Interviewer: The target is a type II secretion system GspG C-terminal domain-containing protein from Halomicronema hongdechloris.

Its sequence, possibly a single domain, is: MVIMGVLAALIYPTFMDMSRRAHYGKAKQAMGSVSKDLQLYRLENGQYPPEVAANVKPEGVINWPQTVPYDSSLDYDHWRVGGGRCYVQISFLGESNQKAYTDYQENVPPPAIQKFDDNLVFGVDSYECGLSGQGNVE

The starting design, an 87-residue minibinder, is: SRFELYEELKEIIEEFLDRFDDQPEFTREEFKEQIDRLLDRLLERLGGDPEIREKIEEMKEKLKNSDDAFDVLEELLRFAFEIAMDQ

Here is the predicted structure of the unmutated complex.
């Protein structure tokens, strides 16, 4: 009987959980810094930055991280959601680095962070943009 | 006794991590301040243990000189795991 093996089996999952939560905390910190840069950009320019591809730094976001945990990605999304409204969100693609959400998350009212599988989506803003239809704001 | 130290470390660290679940965001500076407060609480609760006091004081010094407080948090987690496994 190996008592050390039993202790490791009880302790190792707890350590992995705490480590995962710390990594997700770092991702939240990065998303927070980006959100503040986005708000500043809007104040200075009258609008949020144009939509860009996944894992690409949007215009004017000085604190876009060089890396995020798990060698994963951050995404900036800027969408027309219909009815003359636009939506701005930041997403962390989690440990899988796979999108687990819809490109415009109606269910994450800003300002809020919500989990989608191993992803985090931060709804930054929803605002009147005067255009109808759906799609990226370029 | 070592397991009891680990359990106390774990409790305090988990309370800290629970705040991230309840907070929308932290800046780099806010995160650094929160890590410093975490280390202060650990000294308050467990600073009677010389090994813990010495390690925490070392981490507080590293935090003052570090641009990335996450490295200090990872070190703390690793230290807690080592305490648990040194039974």
């Amino acid at each position: 009987m190996v008592i050390m093996g039993v202790l490791a089996a009880l302790i190792y999952p707890t350590f992995m959980d705490m480590s995962r939560r710390a990594h997700y905390g770092k991702a939240k910190q990065a998303m927070g810094s980006v959100s503040k840069d986005l708000q500043l950009y809007r104040l200075e320019n009258g609008q949020y930055p144009p939509e860009v591809a996944a894992n690409v730094k949007p215009e004017g976001v000085i604190n876009w991280p060089q890396t995020v945990p798990y060698d994963s990605s951050l995404d900036y999304d800027h969408w027309r959601v219909g009815g003359g409204r636009c939506y701005v969100q930041i997403s962390f693609l989690g440990e899988s680095n796979q999108k687990a959400y819809t490109d415009y998350q109606e269910n994450v009212p800003p300002p809020a962070i919500q989990k989608f599988d191993d992803n985090l989506v931060f709804g930054v803003d929803s605002y009147e943009c005067g255009l109808s239809g759906q799609g990226n704001v370029e | 006794s070592r397991f009891e130290l680990y359990e106390e470390l774990k409790e305090i660290i988990e309370e800290f991590l629970d705040r991230f679940d309840d907070q929308p965001e932290f800046t780099r500076e806010e995160f650094k301040e929160q890590i410093d407060r975490l280390l202060d609480r650990l000294l308050e609760r467990l600073g009677g243990d010389p090994e813990i006091r010495e390690k925490i004081e070392e981490m507080k010094e590293k935090l003052k000189n570090s641009d990335d407080a996450f490295d200090v948090l990872e070190e703390l987690l690793r230290f807690a795991f080592e305490i648990a496994m040194d039974q």

Where does it sit?

Designer: Mostly along a helical stretch of the target, running from hydrophobic Ile11, Phe15 and Met18 to positively charged Arg21, Lys26 and Lys28. Every structure and binding outcome here is computed, not measured.

Interviewer: Asp21Glu with Phe70Arg: good idea or bad idea for binding?

Designer: Bad idea; predicted binding drops sharply, and the start remains the incumbent, our best design so far. Binder Asp21 forms a salt bridge with target Arg21, while Phe70 rests against the target's Ala22, His23 and Lys26. Arginine there might repel that lysine, but the variant cannot be placed reliably, so neither swap takes sole blame.

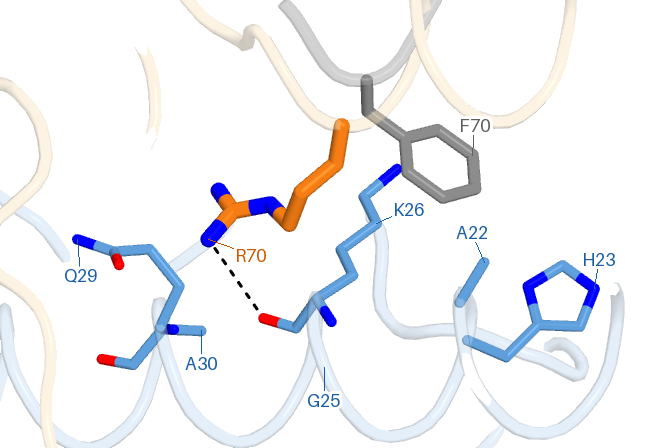
Phe70Arg near target Ala22, His23 and Lys26, with the old side chain gray, the new one orange and target residues blue. Each close-up shows one of several predicted models, with close polar atoms joined by dashes; the discussion ignores those that don't recur across predictions.

Interviewer: Assuming the Ala84Gly variant were built, would it beat the incumbent?

Designer: Most likely, yes, by prediction, so it takes over. In binder helix 4, alanine leans on target Ile11, which glycine only grazes. The contacts don't explain the gain.

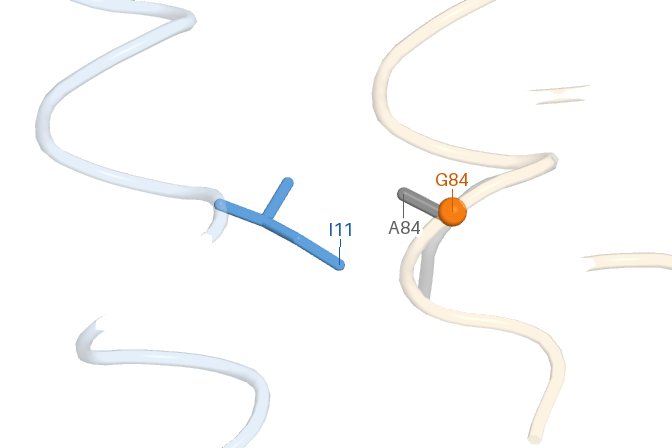
Ala84Gly beside target Ile11.

Interviewer: Should the variant with Phe3Asn, Glu14Gln, Phe26Val and Leu73Phe be considered a downgrade?

Designer: No, essentially a lateral move in the predictions, and it isn't kept. Binder position 3 lets go of target Leu7, and loop position 26 trades packing against target Gly25, Lys28 and Gln29 for a faint touch on Gln29. Gln14 removes a negative charge near target Asp17, possibly compensating. Either side chain at 73 meets target Ala22.

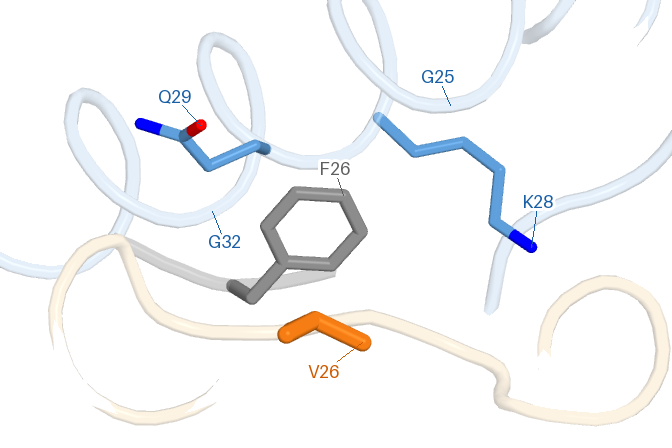
Phe26Val with target Gly25, Lys28, Gln29 and Gly32.

Interviewer: Rate Leu17Tyr, Pro24Val and Glu74Ser as a modification.

Designer: Most likely harmful to predicted binding, so the incumbent stays. In helix 1, Tyr17 keeps leucine's contacts with target Met18 and Arg21, adds Ala22 and hydrogen-bonds to the Met18 backbone. Val24 settles against target Ile113 and Phe122, while Ser74 loses a marginal touch on target His23. These mostly richer contacts don't account for the decline.

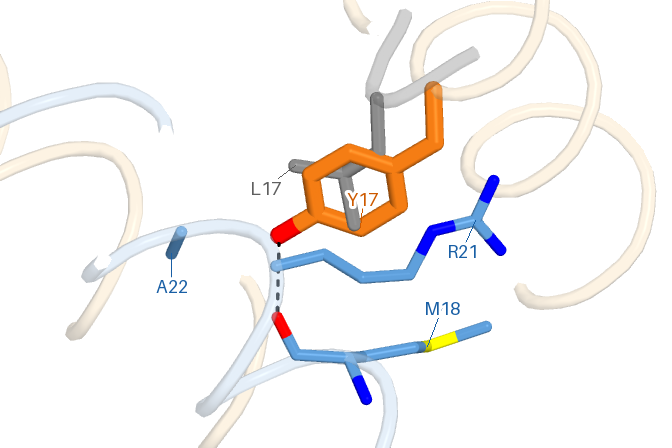
Leu17Tyr among target Met18, Arg21 and Ala22.

Interviewer: Phe3Tyr, Glu14Ser and Phe31Tyr: good idea or bad?

Designer: Neither, really. Modelled binding holds steady, and none is kept. Ser14 removes the charge near target Asp17 but loses most of the packing against Met18, perhaps an even trade. Tyr3 leaves target Leu7 and just brushes Ile11, while Tyr31 meets target Gln29 as phenylalanine does.

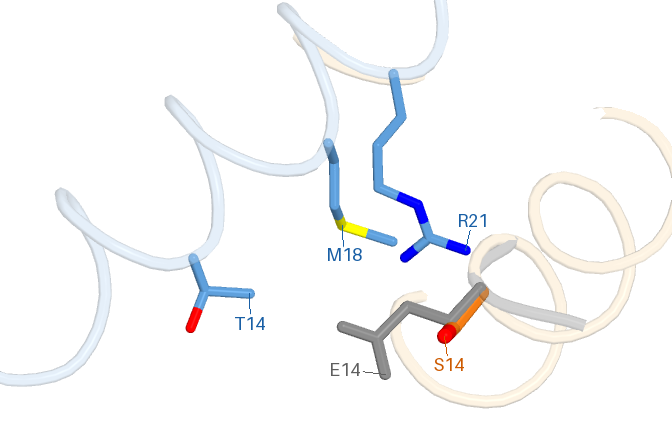
Glu14Ser with target Thr14, Met18 and Arg21.

Interviewer: Would a Thr27Ser variant beat the incumbent?

Designer: Probably not; they're predicted to be even, so threonine stays. Without its methyl group, this loop residue only skims target Lys36 and Gln29, and binder Glu25 slips off target Gly32. That packing seems to matter little.

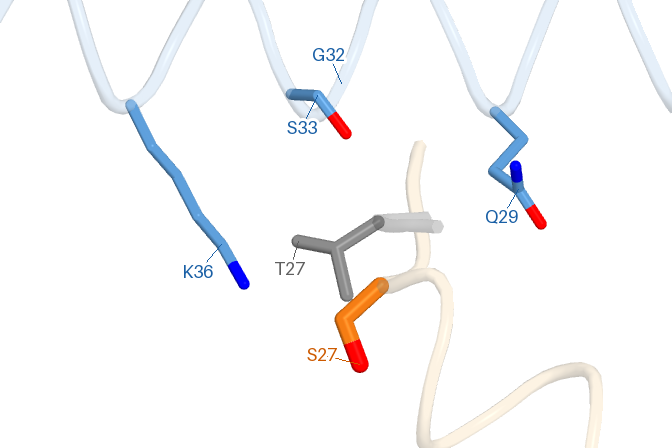
Thr27Ser near target Gln29, Gly32, Ser33 and Lys36.

Interviewer: Does Gln23Glu count as a downgrade?

Designer: No, it computes as a lateral move and isn't adopted. Both loop residues make a backbone hydrogen bond with target Lys28. The added negative charge finds no salt bridge, which may be why nothing is gained.

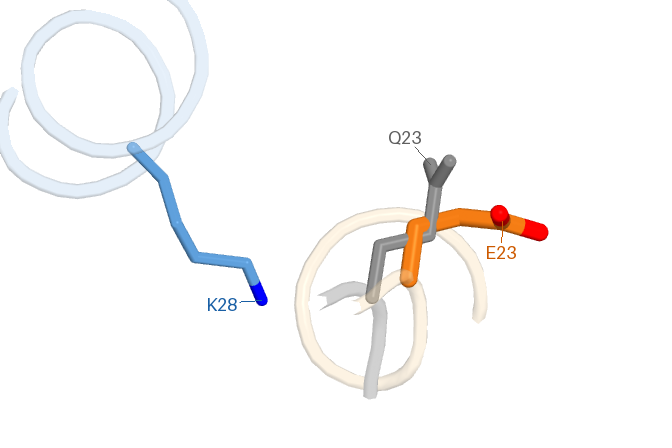
Gln23Glu beside target Lys28.

Interviewer: How do you rate Asp21Glu, Glu25Ile and Phe81Leu together?

Designer: Beneficial, the predictions say, and all three join the incumbent. The longer Glu21 keeps the salt bridge to target Arg21 and the backbone bond to Lys28, and now also lies against the arginine. In the loop, Ile25 adds target Met31 to its Gly32 and Phe122 contacts, surroundings that plausibly suit a hydrophobic side chain better than an acid.

Leu81 holds target Phe15 but gives up Ile11 and Tyr12. Binder Arg78 now reaches Phe15 too, and binder Glu14 no longer sits close to target Asp17. No swap can be credited alone.

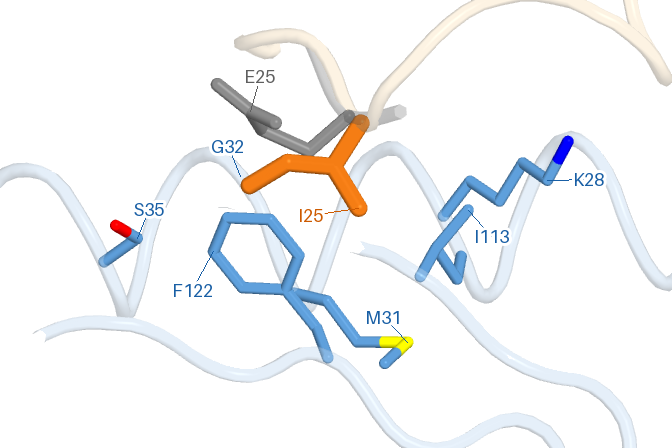
Glu25Ile with target Met31, Gly32, Ile113 and Phe122.

Interviewer: Phe3Tyr by itself: good idea or bad?

Designer: Neither; expected affinity holds steady, and phenylalanine stays. Both rings lie against target Leu7, so the hydroxyl appears to add nothing.

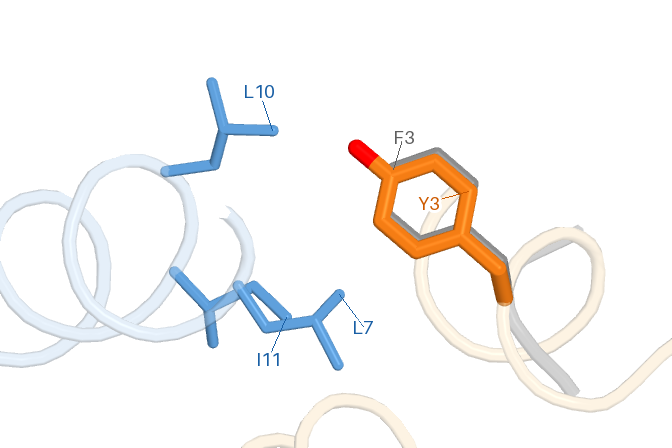
Phe3Tyr near target Leu7, Leu10 and Ile11.

Interviewer: If Leu17Tyr, Leu77Glu and Leu81Trp were built in, would that beat the incumbent?

Designer: Probably not; it's predicted to fall far short. In helix 4, Leu77 covers target Phe15, Met18 and Ser19, whereas glutamate retains only Met18. Trp81 adds target Ile11 and Tyr12, and Tyr17 adds target Ala22, but binder Glu14, Leu73 and Arg78 lose packing. A charge on this hydrophobic patch is a plausible cost, though the bulky rings may also disturb their neighbours.

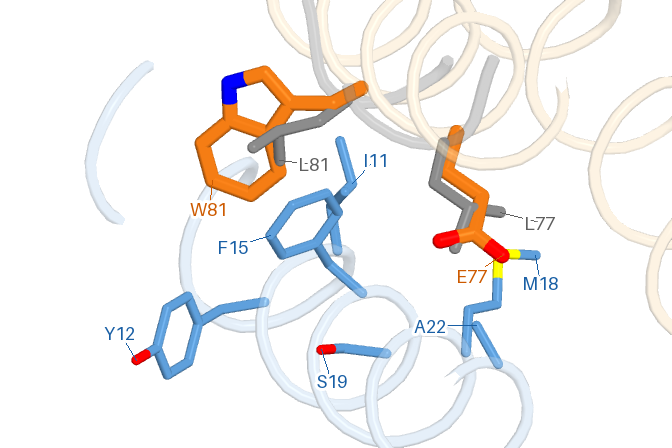
Leu77Glu and Leu81Trp with target Ile11, Tyr12, Phe15, Met18 and Ser19.

Interviewer: Is the variant with Phe3Leu, Pro24Ile, Phe26Glu and Arg28Glu a downgrade?

Designer: No, a predicted upgrade, and it becomes the incumbent. In helix 2, Arg28 rests on target Gln29, whereas Glu28 forms a salt bridge with target Lys26, a sensible match for this lysine-rich stretch. Position 26 shifts from target Lys28 and Gln29 to Gly32 and Lys36, with a backbone hydrogen bond to Ser33. Ile24 reaches target Ile113, where proline has no lasting contact, and binder Glu74 gains a hydrogen bond to target His23.

Meanwhile, Leu3 scarcely meets target Leu7, binder Gln23 loses its backbone bond, and binder Glu14 is again near target Asp17. Binder Ile25 exchanges target Met31 and Gly32 for Gln29. The gain belongs to the whole set.

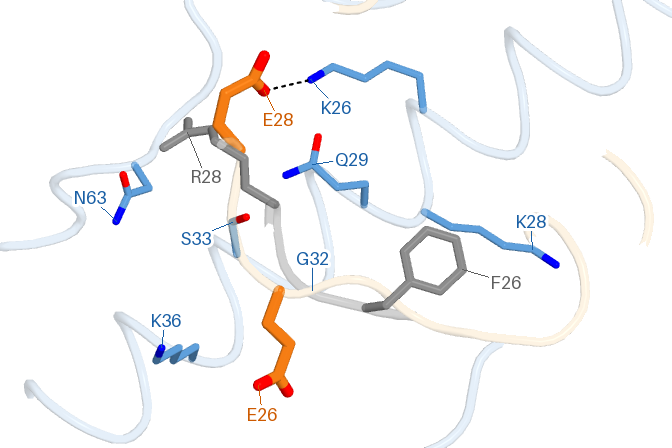
Phe26Glu and Arg28Glu with target Lys26, Gln29, Gly32, Ser33 and Lys36.

Interviewer: Rate Phe31Tyr, Phe70His and Ala80Phe.

Designer: Most likely neutral for computed binding, so none carries forward. Tyr31 preserves the contacts with target Lys26 and Gln29. His70 keeps phenylalanine's partners and hydrogen-bonds to target His23, but binder Glu74 loses its own bond there. Phe80 reaches target Thr14 and Met18, which alanine doesn't, yet the extra contact brings no net benefit.

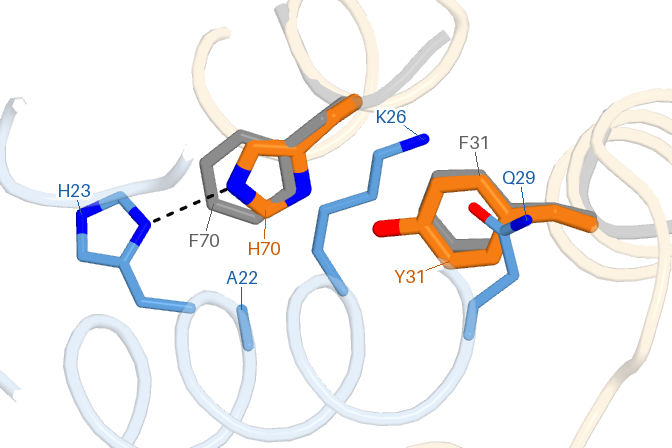
Phe70His and Phe31Tyr with target Ala22, His23, Lys26 and Gln29.

Interviewer: Thr27Ser, now in the altered loop: good idea or bad?

Designer: Neither, really; predicted binding is about level, and threonine stays. It only brushes target Gln29, Ser33 and Lys36, and serine still brushes the first two, so there seems little to lose.

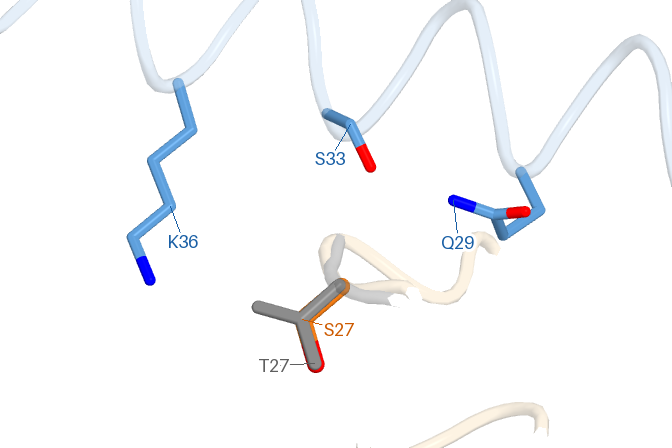
Thr27Ser beside target Gln29, Ser33 and Lys36.

Interviewer: Would a variant carrying Ile13Ser, Glu14His, Phe31Leu and Glu74Arg beat the incumbent?

Designer: Probably not; it falls far short in the predictions, with no dependable bound arrangement. In the incumbent, Ile13 and Glu14 press against target Met18, Phe31 against target Lys26 and Gln29, and Glu74 bonds to target His23. Shrinking hydrophobic side chains while adding positive charge could undermine several of these at once.

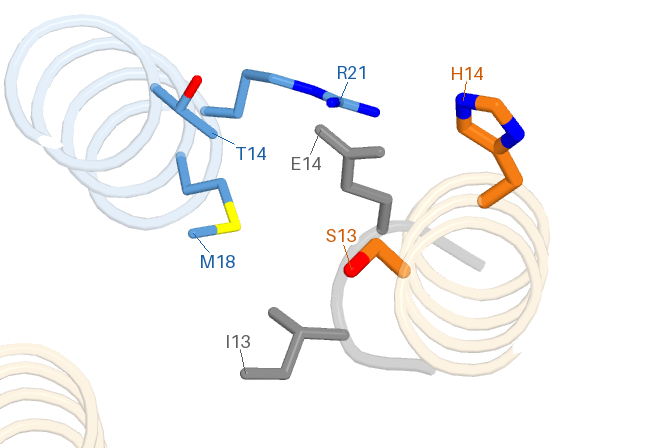
Ile13Ser and Glu14His, overlaid on the incumbent's pose, with target Thr14, Met18 and Arg21.

Interviewer: Should Phe20Val with Glu74Met be considered a downgrade?

Designer: No, a modelled upgrade, and both are kept. Val20 still covers target Gly25, so a ring seems unnecessary. Met74 replaces the hydrogen bond to target His23 with packing against Ser19 and His23, which may suit a flexible, nonpolar side chain. Binder Gln23 regains its backbone bond to target Lys28, and binder Met85 moves from target Ala8 to Leu7. Neither swap is isolated.

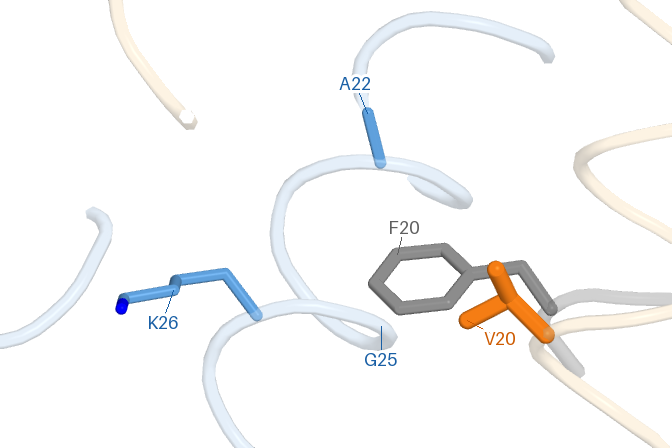
Phe20Val near target Ala22, Gly25 and Lys26.

Interviewer: What rating do Asp18Tyr, Phe70His and Leu81Phe get?

Designer: Very harmful, by prediction, and they're dropped. The incumbent's Asp18 forms a salt bridge with target Arg21, its Phe70 covers target Ala22, His23 and Lys26, and its Leu81 meets target Tyr12 and Phe15. The variant's placement is too uncertain to read. Since His70 and Phe81 are tolerated in other backgrounds, losing the acid is the leading suspect, though unproven.

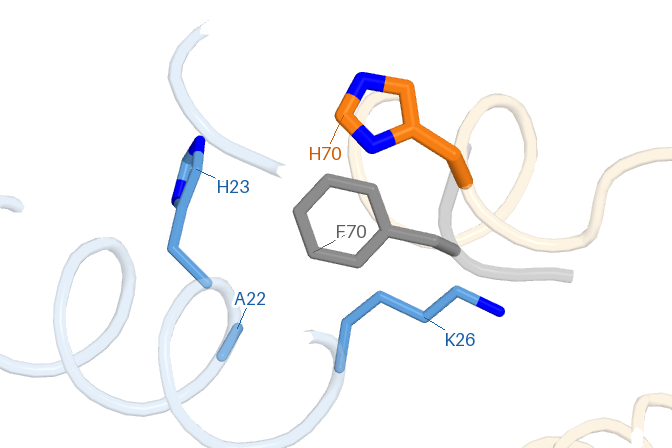
Phe70His, overlaid on the incumbent's pose, with target Ala22, His23 and Lys26.

Interviewer: Which design comes out best overall?

Designer: The one carrying Phe3Leu, Phe20Val, Asp21Glu, Pro24Ile, Glu25Ile, Phe26Glu, Arg28Glu, Glu74Met, Phe81Leu and Ala84Gly. It is predicted to do far better than the start, with a confidently modelled interface.

Its sequence is: SRLELYEELKEIIEEFLDRVEDQIIETEEEFKEQIDRLLDRLLERLGGDPEIREKIEEMKEKLKNSDDAFDVLMELLRFALEIGMDQ

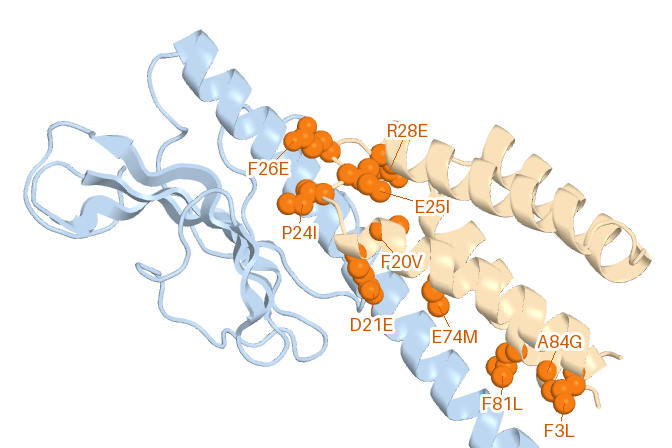
The final complex, with the target pale blue, the binder pale orange and side chains that differ from the start as orange spheres.

Interviewer: So what does this target want from a binder?

Designer: The predictions favor hydrophobic cover along its helical face: binder Ile13, Leu17, Leu73, Leu77 and Leu81 over target Phe15, Met18 and Ala22, with a ring at 70 and methionine at 74 beside target His23. They favor acids facing its positive charges, with binder Asp18 and Glu21 at target Arg21, and binder Glu28 at target Lys26. In the loop, the preferred design puts Ile24 against target Ile113 and Phe122, and makes backbone hydrogen bonds with target Lys28 and Ser33. Binder positions 3 and 27 look tolerant.

They disfavor variants that put a charge at binder position 77, arginine at 70 or 74, serine at 13, or tyrosine at 17 or 18. Each warning comes from combined swaps, so treat it as a lead. And avoid choosing a side chain just because it touches more of the target, since added contact repeatedly fails to improve predicted binding.